# Substitutions in a minibinder against a deazaflavin-dependent nitroreductase

The target, deazaflavin-dependent nitroreductase from Mycobacteroides: MPRGVGVLTTIGRKSGSPRVTYVKAVRDGDRAYLAAITGRHTLWVKNIQANPQVSLRLTDGTYSGAARPIAPGDPVYDAARERFCGVIHPFDYVENMFHRKGLPSRRKIIELHRAWFEGGAPLVVELDTRA

The starting binder, 72 residues long: NDEEFEKKVIAALELLEKKIKKVKAKGGDDEEVREDKAELKAAIEEMLEIVKSSGKDKDALLKMLKKVIKLL

Here is the predicted structure of the unmutated complex.
Amino acid sequence: MPRGVGVLTTIGRKSGSPRVTYVKAVRDGDRAYLAAITGRHTLWVKNIQANPQVSLRLTDGTYSGAARPIAPGDPVYDAARERFCGVIHPFDYVENMFHRKGLPSRRKIIELHRAWFEGGAPLVVELDTRA
Amino acid sequence: NDEEFEKKVIAALELLEKKIKKVKAKGGDDEEVREDKAELKAAIEEMLEIVKSSGKDKDALLKMLKKVIKLL
């Protein structure tokens, strides 16, 4: 997996079956930060609200963990926003072309990621790294 | 799927090619434009190496990446 990308597995709130989604995921030690760009009504966010147990595949492995939404005022919010915005993959330059005018740049990518984090539904995953 | 992803990336690179040519036509050599171009070139070069190391036959994508690098 490229940096800044993860494969999130949640438990379907109605079916109980695993649901697999590609997400922007940024690791910070025993935590990972996510954001649902379309907000709290996103299916996998609803699954997490019903059952916070998730599996998250990152660059260096697959981890189980507990996910929860975060909001301004949460102790982890500012650090989560900074990490989520600052981890840039070269394909982010391609994606930025569809969202901003002019040449893509690091500044424009950070602005887009910040808009996603602040305007969407940000989450933290507490990773189980003891295995 | 993989073919649809490749088509979307190629389309984005074609749009980027047009934007680069437009900037050059306006004589955009100010420091901000020059820094943006250098940063973008490095990102496209990294993307090229990722695609080459995938072991998949992506000739159209590789050609387009190389074309954009030459423009930057």

The site centres on a largely hydrophobic helical stretch of the target (Pro90, Phe91, Tyr93, Val94, Met97 and Phe98) and the following loop (Leu103 and Pro104), bordered by Arg3 and Arg106. The binder meets it with helices 1 and 2.

All structures and binding effects here are computed, not measured. Each candidate makes substitutions in the running best, initially the starting binder.

## Candidate 1: glutamate 32 to tyrosine, isoleucine 50 to glutamate

Problem: What follows from an aromatic ring in the binder's loop and an acid in helix 2?

Solution: Predicted binding is improved. Both original residues only graze the target, whereas Tyr32 rests against target Leu103 and Glu50 forms a salt bridge with target Arg3. Either the packing or the charge pairing could be responsible. Both substitutions carry forward.

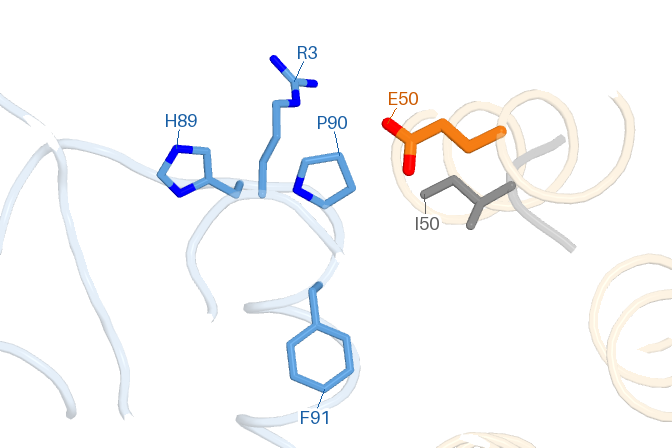
Isoleucine 50 (gray) to glutamate (orange), with target Arg3, His89, Pro90 and Phe91 in blue. These views use one predicted model apiece and draw its polar contacts as dashes; only those that persist from model to model count as bonds in the text.

## Candidate 2: aspartate 36 to serine

Problem: Does trading this helix 2 acid for a hydroxyl matter?

Solution: Predicted binding is essentially unchanged. Asp36 lies against target Ser105, which serine scarcely reaches. Hydrogen bonds gained elsewhere, to target Arg106 and Arg107, may compensate. The running best stays.

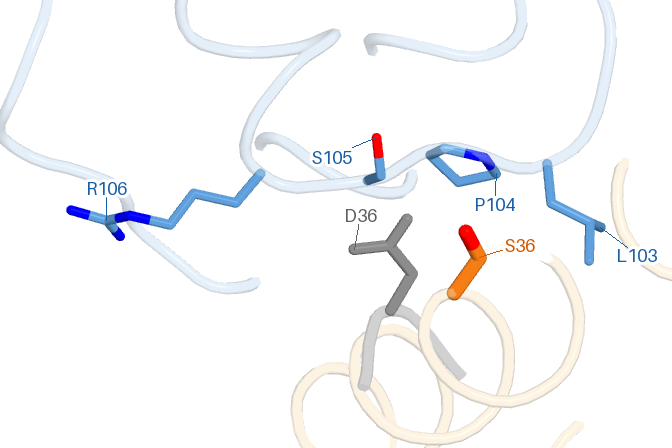
Aspartate 36 to serine, beside target Leu103, Pro104, Ser105 and Arg106.

## Candidate 3: tyrosine 32 to phenylalanine, alanine 43 to serine

Problem: What if the loop loses a hydroxyl and helix 2 gains one?

Solution: The pair is computed to be unfavorable and is dropped. Position 32 still meets target Leu103, and position 43 target Pro90 and Tyr93, so their contacts explain little. Polar serine may sit poorly against those rings, but neither substitution is tested alone.

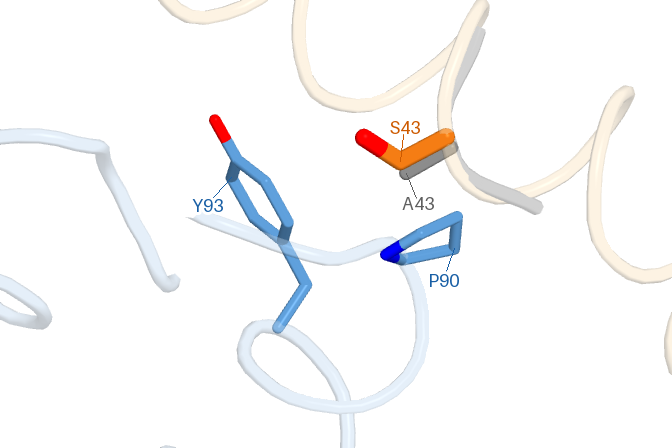
Alanine 43 to serine, with target Pro90 and Tyr93.

## Candidate 4: leucine 13 to phenylalanine, aspartate 36 to threonine

Problem: How does a ring in helix 1 combine with a neutral, branched residue in helix 2?

Solution: Predicted binding is reduced, and neither is kept. Phe13 engages target Val94 more than leucine does, while position 36 shifts from target Ser105 to Leu103. The binder's N-terminal end loses contacts with target Met1, Pro2 and Tyr22, which may outweigh new hydrogen bonds elsewhere.

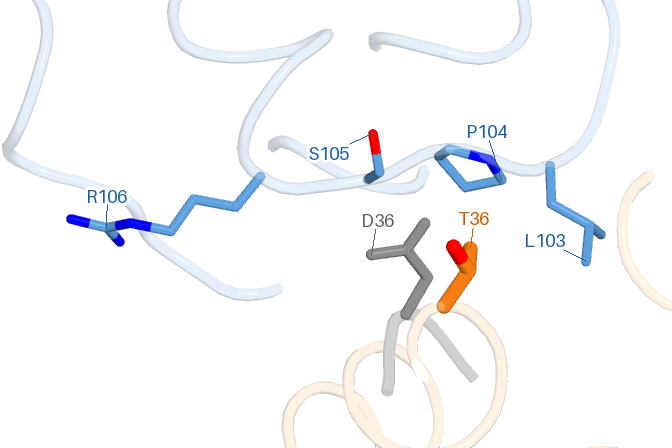
Aspartate 36 to threonine, near target Leu103, Pro104, Ser105 and Arg106.

## Candidate 5: lysine 19 to tyrosine

Problem: What happens when a ring replaces this positive charge in helix 1?

Solution: Predicted binding stays about level, so lysine remains. Lys19 hydrogen-bonds to the target backbone at Met97, Arg100 and Gly102. Tyrosine instead leans on target Gly102 and Leu103, apparently an even trade.

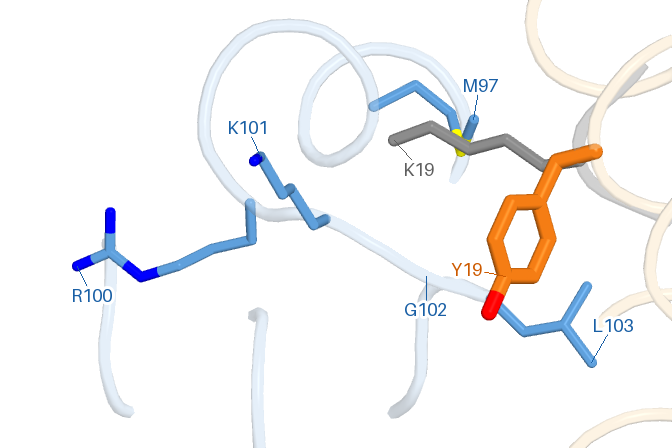
Lysine 19 to tyrosine, with target Met97, Arg100, Gly102 and Leu103.

## Candidate 6: lysine 19 to glutamate

Problem: What does reversing the charge at the same position do?

Solution: The reversal is computed to be favorable and is kept. Glu19 also exchanges the backbone bonds for contact with target Gly102 and Leu103, while binder Ala12 settles against target Val94. Since tyrosine makes the same loop contacts without benefit, charge is a plausible cause: target Arg100 and Lys101 lie nearby, although no salt bridge appears.

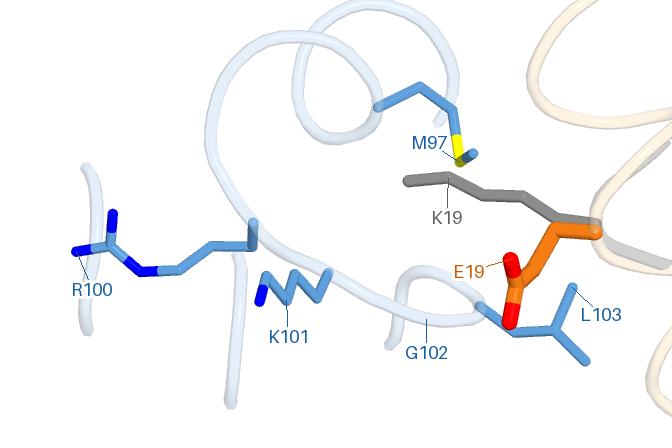
Lysine 19 to glutamate, with target Met97, Arg100, Lys101, Gly102 and Leu103.

## Candidate 7: phenylalanine 5 to isoleucine, methionine 47 to leucine

Problem: How do branched aliphatic residues fare at these positions in helices 1 and 2?

Solution: The pair is computed to be about neutral and is not adopted. Phe5 touches target Met1, Pro2, Val5, Tyr22 and Phe91, of which isoleucine retains only Tyr22. Leu47 keeps target Pro90 and Phe91 but loses Val94. The contacts do not explain this tolerance.

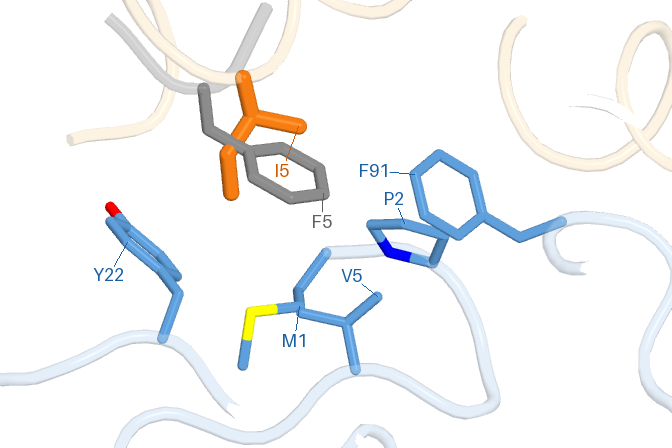
Phenylalanine 5 to isoleucine, among target Met1, Pro2, Val5, Tyr22 and Phe91.

## Candidate 8: glutamate 46 to isoleucine

Problem: What if this helix 2 acid becomes hydrophobic?

Solution: Predicted binding is effectively unchanged, and glutamate stays. Isoleucine preserves contact with target Pro90 but gives up the salt bridge to target Arg3. That bridge may be dispensable because binder Glu50 pairs with the same arginine.

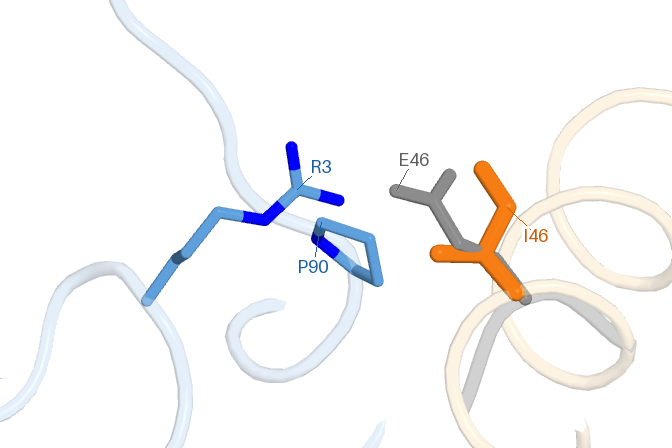
Glutamate 46 to isoleucine, with target Arg3 and Pro90.

## Candidate 9: phenylalanine 5 to valine

Problem: Does side-chain size matter near the start of helix 1?

Solution: Predicted binding hardly moves. Of phenylalanine's partners, valine keeps only target Pro2 and Tyr22. As with isoleucine, a smaller hydrophobic residue seems sufficient. The running best retains Phe5.

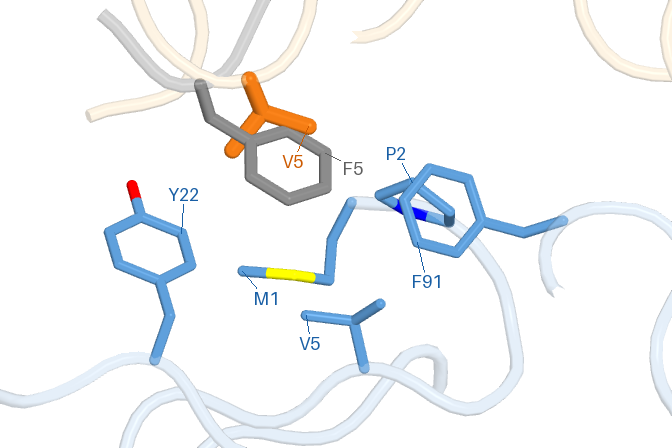
Phenylalanine 5 to valine, among target Met1, Pro2, Val5, Tyr22 and Phe91.

## Candidate 10: lysine 8 to glutamine, leucine 13 to histidine

Problem: What do an amide and an imidazole do in helix 1?

Solution: Predicted binding is greatly reduced, and both are discarded. Gln8 and His13 make fuller contact with target Phe98 and Val94, respectively, but other contacts disappear, including the salt bridge from binder Glu39 to target Arg106. Polar histidine against valine may be costly, though its effect is not isolated.

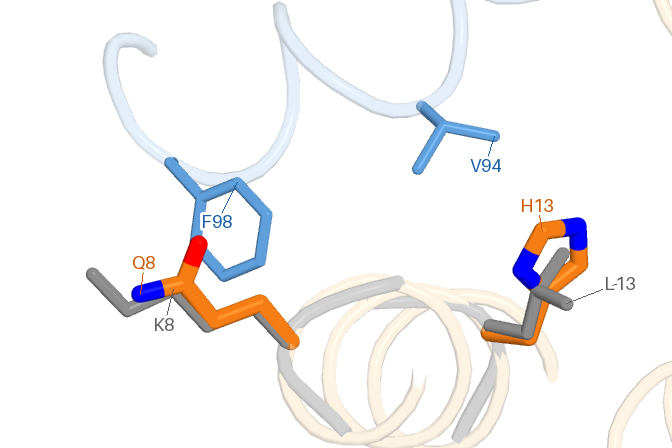
Lysine 8 to glutamine and leucine 13 to histidine, with target Val94 and Phe98, the old binder overlaid on the new pose.

## Candidate 11: leucine 13 to aspartate, leucine 16 to alanine

Problem: What if these helix 1 leucines give way to an acid and a methyl group?

Solution: The result is computed to be strongly unfavorable, and the leucines stay. The candidate cannot be placed reliably on the target, so its contacts are unknown. In the running best, Leu16 covers target Met97 and Pro104, and Leu13 skims target Val94. Removing hydrophobic bulk while adding charge there plausibly undermines the interface.

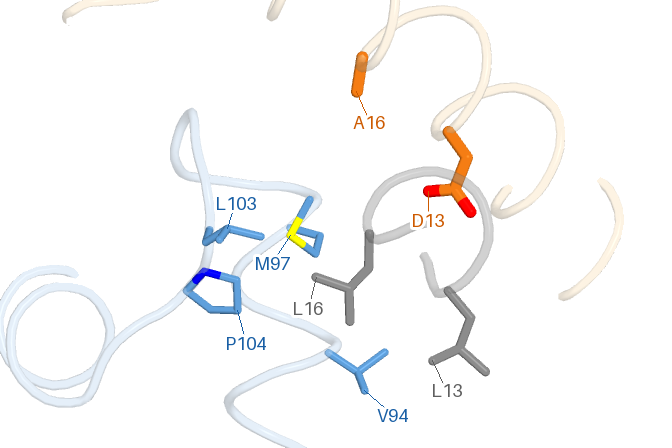
Leucine 13 to aspartate and leucine 16 to alanine, overlaid on the earlier pose, with target Val94, Met97, Leu103 and Pro104.

## Candidate 12: leucine 40 to lysine, glutamate 46 to lysine

Problem: How does the target respond to more positive charge on helix 2?

Solution: Predicted binding is sharply reduced, so neither lysine is kept. Leu40 nestles against target Tyr93 and Pro104; lysine keeps the former contact and hydrogen-bonds to the latter's backbone, but brings charge into a nonpolar spot. Lys46 replaces the salt bridge to target Arg3 with a close like charge. Both could contribute.

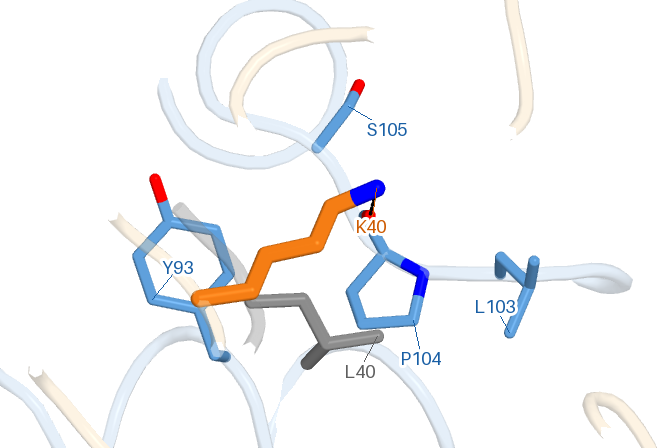
Leucine 40 to lysine, with target Tyr93, Leu103, Pro104 and Ser105.

## Candidate 13: lysine 8 to arginine

Problem: Does the type of basic residue matter here in helix 1?

Solution: Arginine improves predicted binding and joins the running best. Lysine only brushes target Phe98, whereas arginine lies against that ring and forms a salt bridge with target Glu95. Its longer reach and flat guanidinium group probably allow both.

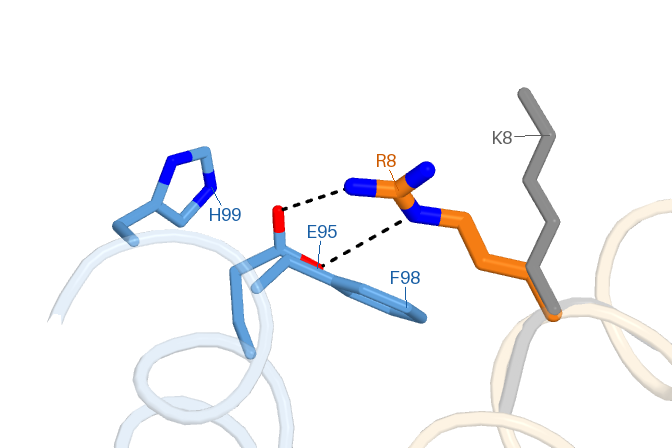
Lysine 8 to arginine, with target Glu95, Phe98 and His99.

## Candidate 14: alanine 12 to glycine, valine 33 to threonine

Problem: What comes of removing a methyl from helix 1 and making the loop more polar?

Solution: The pair is computed to be favorable and carries forward. Gly12 loosens alanine's contact with target Val94 and Phe98, and position 33 has no lasting target contact either way. However, binder Leu13 now engages target Val94, binder Glu19 reaches target Met97, and binder Tyr32 hydrogen-bonds to the backbone of target Pro104. Glycine may let the helix settle closer, but the credit cannot be separated.

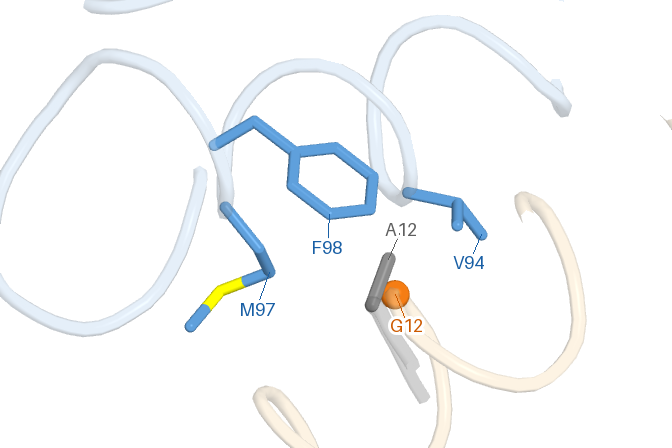
Alanine 12 to glycine, facing target Val94, Met97 and Phe98.

## Candidate 15: arginine 8 to methionine, valine 9 to tryptophan

Problem: What is the effect of adjacent large hydrophobic residues in helix 1?

Solution: Predicted binding is improved, and both are kept. Met8 gives up the salt bridge to target Glu95, but retains target Phe98 and adds Phe91. Where valine meets only target Phe91, Trp9 also covers target Pro2 and Val94. Broader nonpolar burial seems to outweigh the lost charge pair.

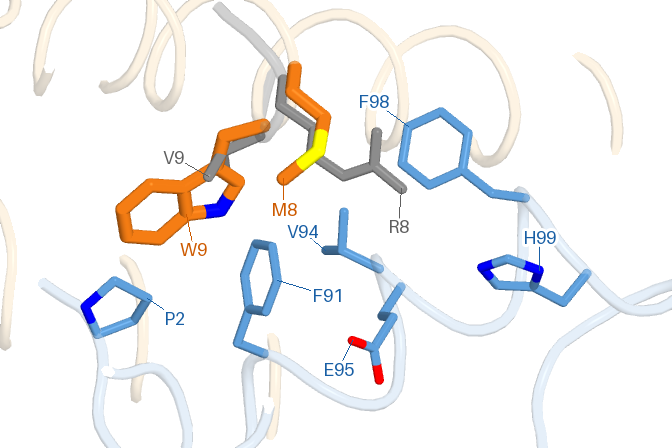
Arginine 8 to methionine and valine 9 to tryptophan, with target Pro2, Phe91, Val94, Glu95 and Phe98.

## Candidate 16: leucine 13 to phenylalanine, glutamate 46 to arginine

Problem: How does a ring in helix 1 combine with a charge reversal in helix 2?

Solution: The combination is computed to be highly unfavorable and is dropped. Phe13 meets target Val94 as leucine does, while Arg46 loses the bridge to target Arg3 and most contact with target Pro90. Binder Asp2 also loses its bridge to target Arg57. Since isoleucine is tolerated at 46, added positive charge or crowding at 13 is a likelier cause than the missing acid.

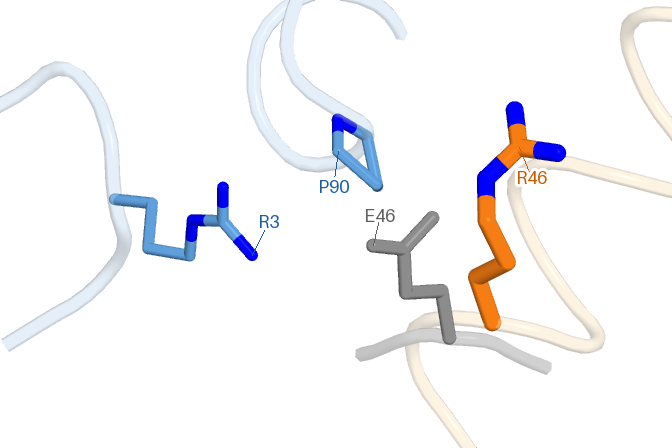
Glutamate 46 to arginine, with target Arg3 and Pro90.

## Candidate 17: glutamate 46 to aspartate

Problem: What does shortening this helix 2 acid do?

Solution: Predicted binding is about the same, and glutamate remains. Aspartate keeps contact with target Pro90 without bridging to target Arg3, again suggesting that this bridge is optional.

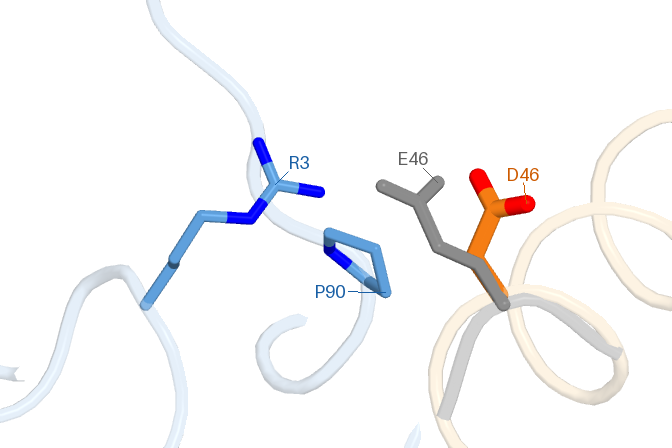
Glutamate 46 to aspartate, with target Arg3 and Pro90.

## The final design and what the target wants

Candidate 15 is the overall best, with a confidently modelled interface and predicted binding greatly improved over the start. Its new residues are Met8, Trp9, Gly12, Glu19, Tyr32, Thr33 and Glu50.

Its sequence: NDEEFEKMWIAGLELLEKEIKKVKAKGGDDEYTREDKAELKAAIEEMLEEVKSSGKDKDALLKMLKKVIKLL

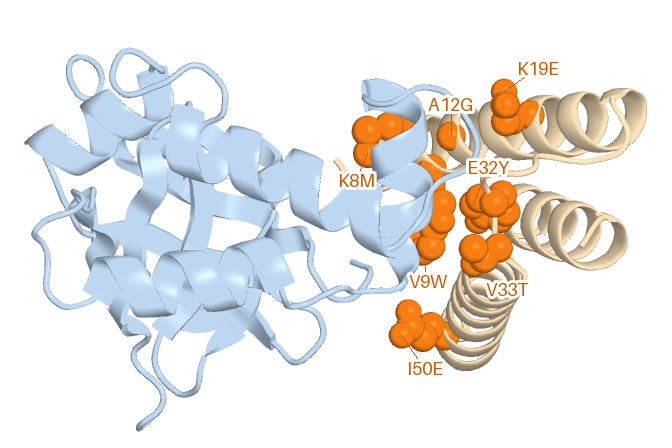
The final complex, with the target pale blue, the binder pale orange and side chains that differ from the start as orange spheres.

The predictions favor a broad hydrophobic face. On binder helix 1, Met8, Trp9, Leu13, Leu15 and Leu16 cover target Phe91, Val94, Met97 and Phe98, around a very small residue at 12. On helix 2, Leu40, Ala43 and Met47 cover target Pro90, Phe91, Tyr93 and Pro104.

At the edges, they favor binder Glu19 and Tyr32 beside the target's Leu103 loop, and binder Glu50 opposite target Arg3. Binder position 5 tolerates smaller hydrophobic residues, and 46 accepts either acid or isoleucine.

The features to avoid all come from paired substitutions, so individual blame is uncertain. The predictions disfavor binders with polar or aromatic residues at 13, alanine at 16, serine at 43, or positive charge at 40 or 46.